Side-chain swaps in a minibinder against gluconokinase

The starting design is a 65-residue, three-helix minibinder that rests its first and third helices against gluconokinase from Hyphomicrobiales.

Target sequence: MTNAVSGLCPQWAQAGHILVMGIAGTGKSEIANRLAAALGGTFIEADDFHSRENVERMRQGIGLTDADRWPWLGAVAQAALCASGSPVIIACSALKRSYRDFLRAKIGALPMFYLIGTPELIGERLANRPGHFATGSLLESQMSTLEPPGEDEATITLDIRLPPEAIVAAALTHLDRMAADGY

Starting design: SEYREFLRKFDRYFLEAEKLDKEERRKIWRKLKKEVKEEGKKYPELVEILLKYFASFFGIDYDED

Modelled complex:
């Protein structure tokens, strides 16, 4: 799983859109922004498209429902389709397979970098909360909601223990390898 | 905090698995799963969520395992 997706997938060879996904705190936005800059593309922050109500719930540490997410994902897809510049790098949690399927149905091919949280990251997030794991918290919601990328999804997992510049370098290396192999 | 101490024990499994193929990772996963369950007895709901979350790193479909 930590190996590059083999150069078997045409989704990487000509990707106009790339997803950077993971739970909150994994650095999705920073990595996506840097990646877009390095590739001369466009960065889209999915959180910019949340309703005011969703933003307030997340600020309170309250998880979102599917009903809260569908309008948001629609707005993200529309922004991705309307963006100028290529590639378009989208930072979006996109935790359920159905959310990713929705985005792919709207956008087309959408290979992704998956920023998986490590035991250390999870421990730090739990330590920064009063006392104990709480039902209804944003962390619990995200961890319970997450359906990891399937084997049929074009995904490269990135190690978030590295500094951001090293994570971006690894992502670029995978992209360069795919381009070289994809002739 | 006790969560930090609990979870820090498991980083070594992720480091060990990084260099291994899928077949070898499955062996590491079984050790990790057993230890998480044993060390996390007082957090049963957290343990289940953690194992499901970590399974993807090891190439495991947790719902099948």
């Amino acid at each position: 799983m930590t190996n590059a997706v083999s150069g078997l997938c045409p989704q990487w060879a000509q990707a106009g859109h790339i997803l950077v996904m993971g739970i909150a705190g994994t650095g999705k936005s920073e990595i996506a922004n840097r990646l877009a800059a390095a590739l001369g593309g466009t960065f889209i922050e999915a959180d910019d498209f949340h309703s005011r109500e969703n933003v307030e719930r997340m600020r309170q540490g309250i998880g979102l429902t599917d009903a809260d997410r569908w309008p948001w994902l629609g707005a993200v897809a529309q922004a991705a389709l309307c963006a100028s510049g290529s590639p378009v790098i989208i930072a979006c949690s996109a935790l359920k397979r159905s959310y990713r399927d929705f985005l792919r149905a709207k956008i087309g091919a959408l290979p992704m970098f998956y920023l998986i949280g490590t035991p250390e990251l999870i421990g730090e997030r739990l330590a920064n909360r009063p006392g104990h794991f709480a039902t209804g918290s944003l962390l619990e919601s995200q961890m319970s909601t997450l359906e990891p990328p399937g084997e049929d999804e074009a995904t490269i997992t990135l190690d978030i223990r590295l500094p951001p510049e090293a994570i971006v370098a690894a992502a670029l290396t995978h992209l360069d390898r795919m381009a070289a192999d994809g002739y | 905090s006790e969560y930090r101490e609990f979870l820090r024990k498991f980083d070594r499994y992720f480091l060990e698995a990084e260099k291994l193929d899928k077949e070898e990772r499955r062996k590491i996963w079984r050790k990790l799963k057993k230890e998480v369950k044993e060390e996390g007895k007082k957090y049963p709901e957290l343990v289940e969520i953690l194992l499901k979350y970590f399974a993807s790193f090891f190439g495991i479909d947790y719902d099948e395992d």

Every structure here is computed, and each outcome is inferred from how a prediction model scores the interface, so nothing has been measured.

On binder helix 3, Y53 lies among the target's I116, I122, M143 and L146 and hydrogen-bonds to the backbone of G117. On helix 1, L7, F10 and F14 gather around target P119, while R4 and E18 form salt bridges with target E124 and R161. Swaps are always in the binder, and residues numbered above 65 are always the target's. Each candidate is made from, and compared with, the best design so far, called the template.

What happens when F54Y and F57V are made together on helix 3?

Result: Predicted binding is improved, and this candidate becomes the template. Y54 still touches target P119 and the smaller V57 still touches I116, but the binder shifts. Y3 gains a hydrogen bond to target E140, R4 a salt bridge to E120 and L7 a contact with E120, while F10 and F14 leave P119 and D11 loses its backbone hydrogen bond. The new seating may explain the gain, though neither swap can be credited alone.

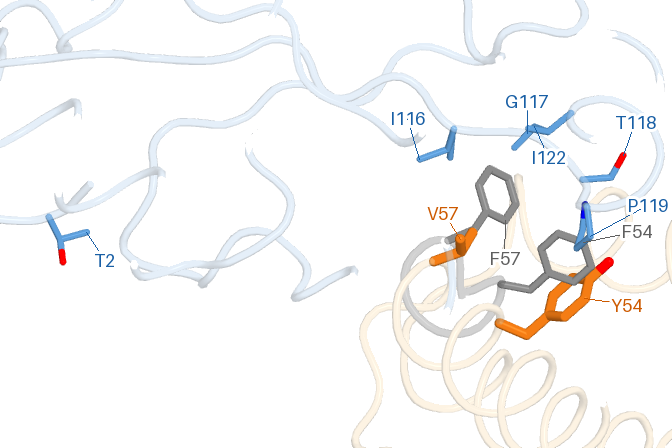
F54Y and F57V with target I116, G117, T118 and P119, showing old side chains in gray, new ones in orange and target residues in blue. These views use one predicted model apiece and draw its polar contacts as dashes; the text follows the consensus of the predictions, so the two can differ.

How do L7Q and E18N on helix 1 fare alongside Y53F on helix 3?

Result: The candidate is predicted to bind far worse, and the model cannot place it reliably. L7Q puts a polar amide against target P119, E18N removes the charge that pairs with R161, and Y53F removes the hydroxyl that bonds to the G117 backbone. Any of these could be responsible.

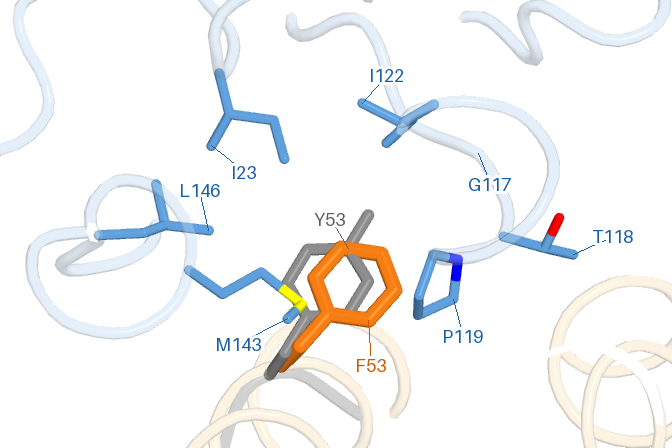
Y53F, overlaid on the template's pose, with target G117, P119, M143 and L146.

What about I49F with Y54F, both on helix 3?

Result: Predicted binding is greatly reduced, with no dependable pose. I49 sits against target M143 and S144, where a phenyl ring may be too bulky. Y54F restores the starting residue beside P119, and its share of the loss is unknown.

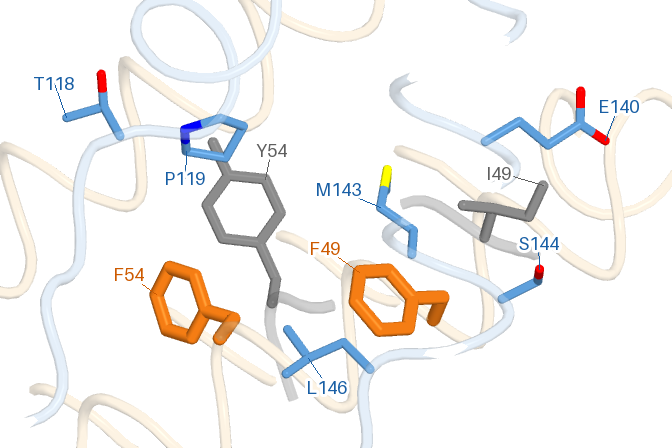
I49F and Y54F with target P119, E140, M143 and S144.

How does the design respond to Y3R and L7I on helix 1?

Result: It is inferior by the score. R3 forms a salt bridge with target E140, replacing the tyrosine's hydrogen bond and its contact with G136. I7 keeps P119 but loses E120, and binder L50 comes away from P119 and M143. The added charge pair apparently does not make up for the looser fit.

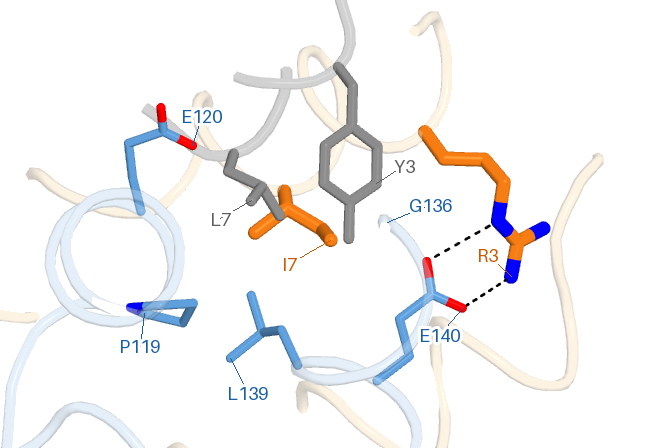
Y3R and L7I with target P119, E120, G136 and E140.

What follows from L15E on helix 1 plus Y54K and S56A on helix 3?

Result: Much weaker binding is predicted, and the pose becomes uncertain. In the template, L15 touches target R161, Y54 touches P119 and S56 touches P148. Two of these uncharged side chains become charged, which may suit such packing poorly, even with an arginine available to E15.

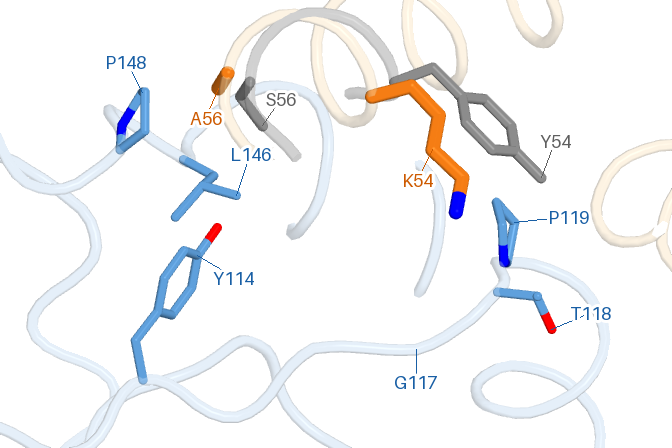
Y54K and S56A, overlaid on the template's pose, with target P119, L146 and P148.

What does S56A do by itself?

Result: This candidate is predicted to bind better and becomes the template. A56 keeps the contact with target P148 and adds one with L146. Alanine favors a helix and offers a nonpolar methyl group to two nonpolar neighbors, which probably explains the gain. The previous loss therefore points toward L15E, Y54K or both.

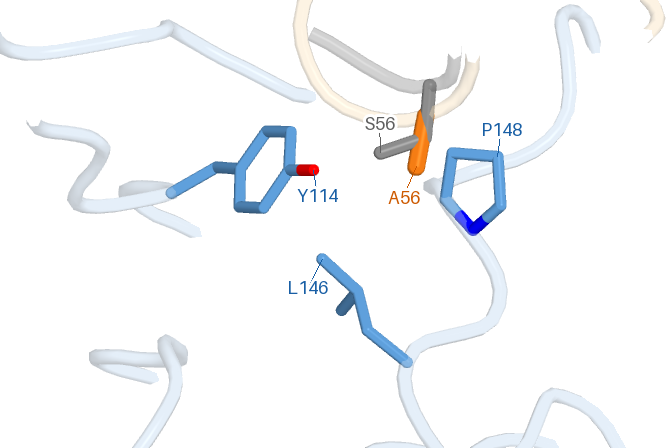
S56A with target Y114, L146 and P148.

What is the effect of D61P, in the loop after helix 3?

Result: Predicted binding is essentially unchanged, so the template stays. Neither side chain makes a lasting contact with the target. Binder Y3 loses touch with target G136, at no evident cost.

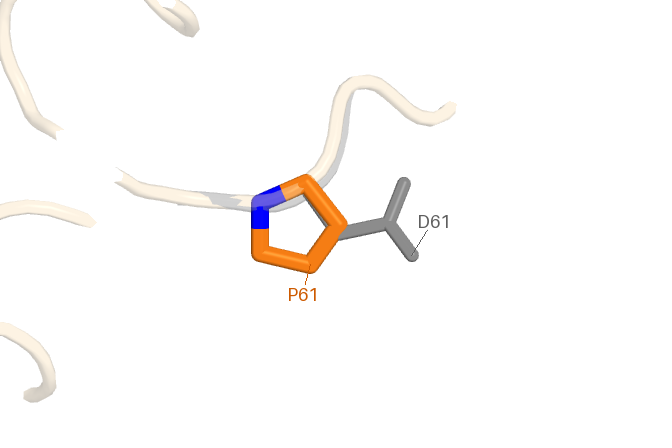
D61P, with no target residue near enough to be drawn.

How do L7N and R8E on helix 1 combine with Y53L on helix 3?

Result: The candidate is far inferior by the score, and no trustworthy complex emerges. R8 forms a salt bridge with target E120, so glutamate there would turn attraction into repulsion. N7 brings a polar group to P119, and L53 can neither hydrogen-bond to G117 nor fill the space of a ring. These likely costs cannot be separated.

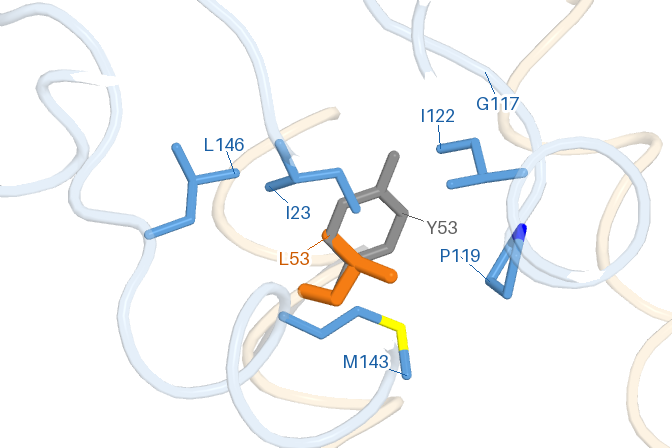
Y53L, overlaid on the template's pose, with target G117, P119, M143 and L146.

What happens with L50W, in the middle of helix 3?

Result: Predicted binding is sharply reduced, and the binder has no well-defined placement. L50 fits against target P119 and M143, in the nonpolar center of the site. Tryptophan is also hydrophobic but much larger, so lack of room is the likely problem.

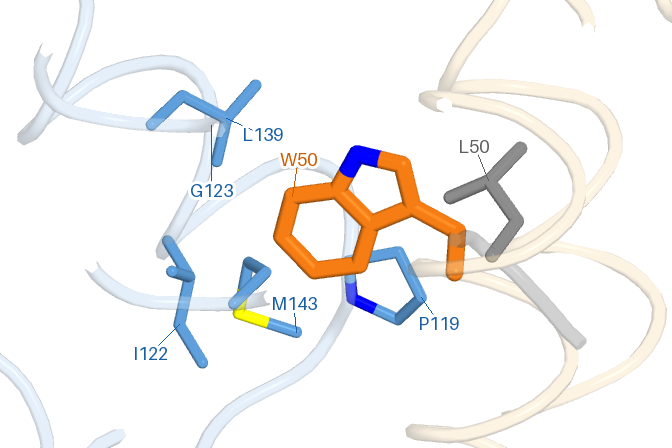
L50W with target P119, I122, L139 and M143.

How does L7K, on helix 1, compare with the template?

Result: It is predicted to bind far more weakly, without a reliable pose. L7 lies against target P119 and E120. Lysine could in principle pair with the glutamate, but the position seems to need nonpolar packing more. That reading also fits the losses in the candidates carrying Q7 and N7.

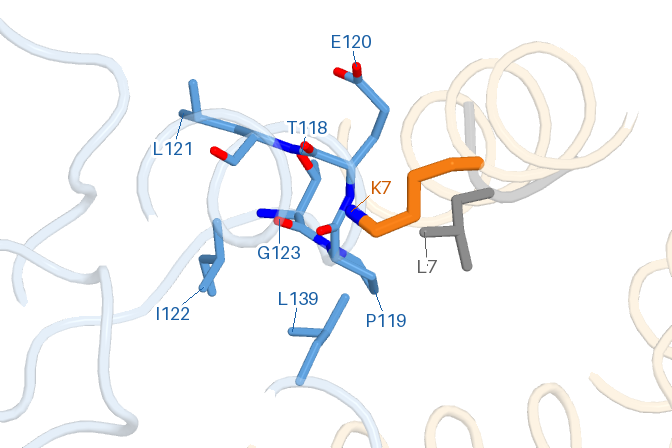
L7K, overlaid on the template's pose, with target P119, E120 and L139.

What comes of D11V and L15D on helix 1 with I49A on helix 3?

Result: Predicted binding is much worse, and the model settles on no convincing arrangement. V11 removes a negative charge near target E120, but also a polar partner for T118. D15 replaces the leucine against R161, and A49 shortens the side chain facing E140, M143 and S144. This candidate alone cannot show which change matters.

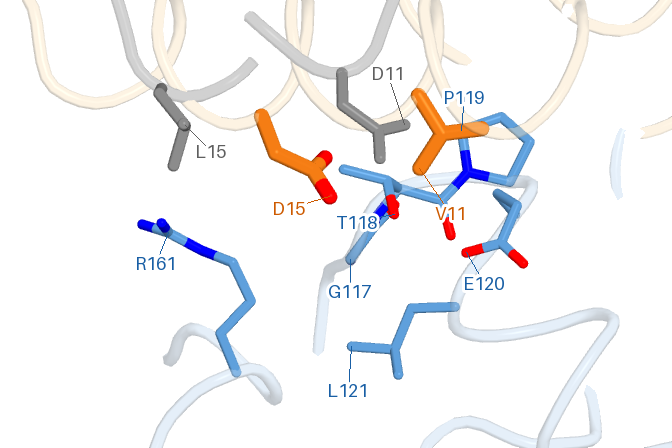
D11V and L15D, overlaid on the template's pose, with target T118, E120 and R161.

What if A56S on helix 3 is paired with E64A in the tail?

Result: Predicted binding is strongly reduced. S56 keeps target P148 but loses L146, undoing the contact that alanine added. Position 64 has no persistent target contact in either form. The direction agrees with the earlier S56A result, but the contacts do not explain so large a drop.

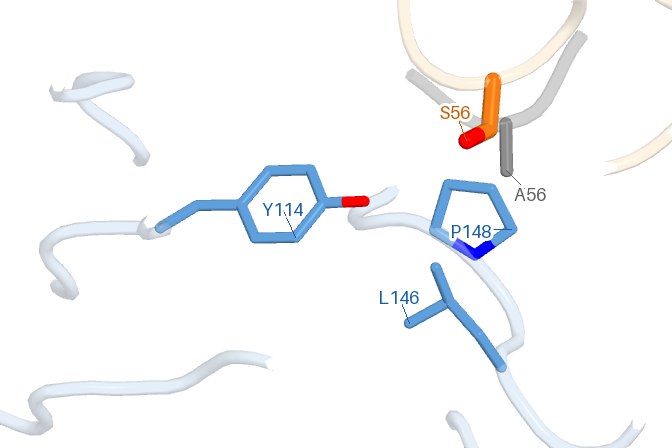
A56S with target Y114, L146 and P148.

How does I49L, on helix 3, affect the design?

Result: The candidate is predicted to bind much worse. L49 still touches target E140 and S144 but no longer M143. Leucine and isoleucine are the same size and differ in branching, so shape, and with it the methionine contact, appears to matter here.

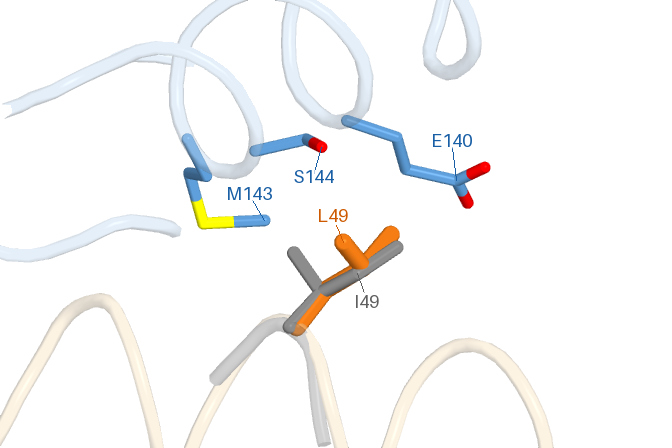
I49L with target E140, M143 and S144.

What do R8N and A17M on helix 1 do together with I49A on helix 3?

Result: This candidate is superior by the score and becomes the template. A49 gives up target S144 but keeps E140 and M143. N8 still touches E120 without the salt bridge, and M17, like the alanine before it, makes no regular target contact.

Elsewhere, Y3 gains a hydrogen bond to the target's G136 backbone, D11 gains one to T118, and L7 reaches L139. Binder F14 leaves I116, L15 slips away from R161, and K22 loses its salt bridge to E151. A smaller residue 49 may let the helices settle differently, but no swap is tested alone.

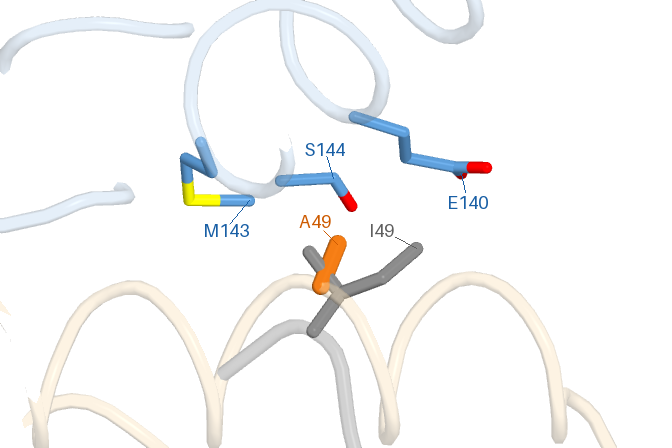
I49A with target E140, M143 and S144.

What is the outcome of R12P and L15D on helix 1 with K37Y on helix 2?

Result: Predicted binding is reduced by a wide margin, leaving the pose in doubt. R12 and K37 have no stable target contacts, and L15 now only grazes target T118 and R161. Proline within a helix removes a backbone hydrogen bond, so damage to the binder's fold is one possibility.

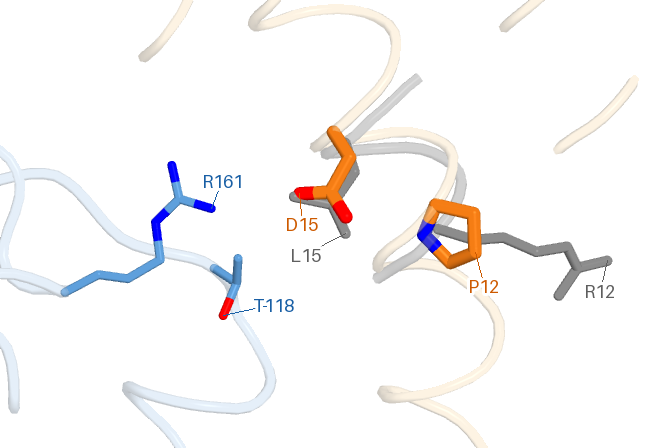
R12P and L15D with target T118 and R161.

What does L15D do on its own?

Result: It is far inferior by the score, again with no credible placement. This swap is enough to cause a large loss without R12P, and it may also account for the loss seen with D11V and I49A. The faint contacts of L15 do not explain it. Perhaps leucine supports the binder's own helical structure, which would also fit the result with L15E.

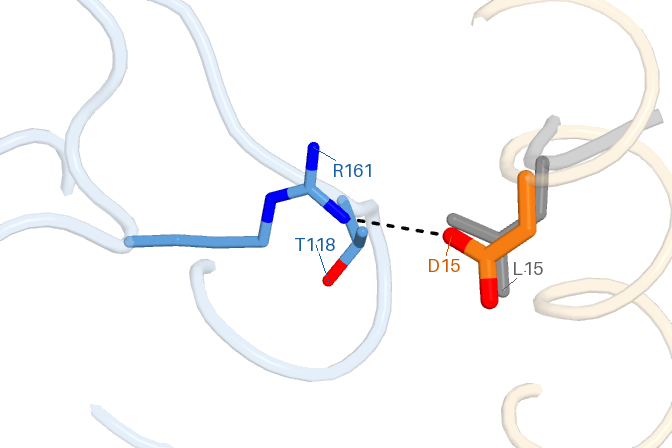
L15D with target T118 and R161.

How do L46Y, A49S and Y53A, all on helix 3, turn out?

Result: Far weaker binding is predicted, and the model finds no secure way to seat the binder. Y46 adds bulk beside target E140, and S49 puts a hydroxyl against M143. A53 gives up both the hydrogen bond to G117 and the ring that covers P119, M143 and L146. Losing that ring is a plausible cause, though it is not isolated.

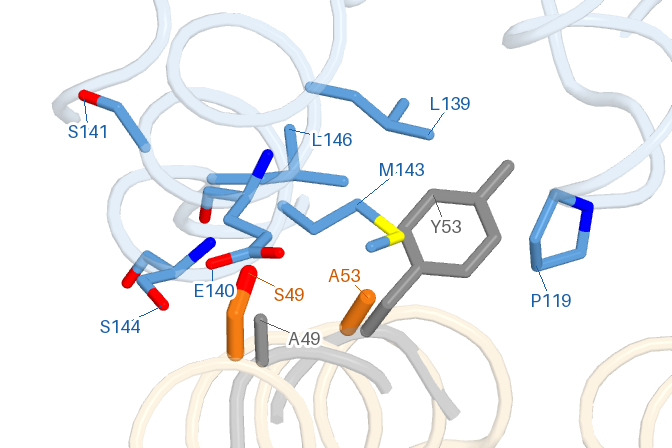
A49S and Y53A, overlaid on the template's pose, with target P119, E140, M143 and L146.

What is the effect of E45K, on helix 3?

Result: Predicted binding is about the same, and the swap is not kept. Both side chains merely brush target E140. Reversing the charge beside a glutamate could help in principle, but no salt bridge forms at this edge of the site.

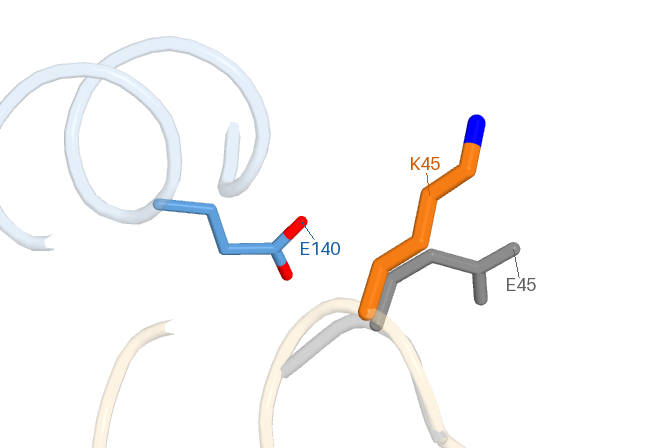
E45K with target E140.

The best design overall carries R8N, A17M, I49A, F54Y, S56A and F57V. It is predicted to bind far better than the starting design, with a confidently modelled interface.

Final design: SEYREFLNKFDRYFLEMEKLDKEERRKIWRKLKKEVKEEGKKYPELVEALLKYYAAVFGIDYDED

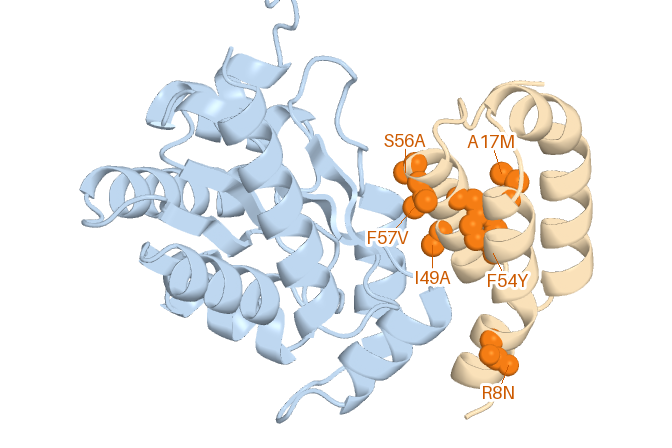
The final complex, with the target in pale blue, the binder in pale orange and the side chains that differ from the start as orange spheres.

The predictions favor a binder that fits nonpolar side chains closely over the target's P119, M143 and L146. Leucines at binder positions 7 and 50 flank P119, with F14 alongside. Tyrosine at 53 supplies both a ring and a hydrogen bond to the G117 backbone, and every candidate replacing it is predicted to bind far worse, though always with other swaps present. Small residues complete this face: alanine at 56 against L146 and P148 and, with less direct evidence, alanine at 49 against M143 and valine at 57 against I116.

Around the rim, the favored design uses polar partners: Y3 for target G136 and E140, R4 for E120, D11 for T118 and the E120 backbone, and E18 for R161. Positions 45 and 61 tolerate the swaps tried. The predictions argue against charged or polar residues at 7, tryptophan at 50, leucine at 49, serine at 56 and acidic residues at 15, where leucine is favored despite scarcely meeting the target. On this surface, a nearby opposite charge appears to be a poor reason to give up a well-fitted nonpolar side chain.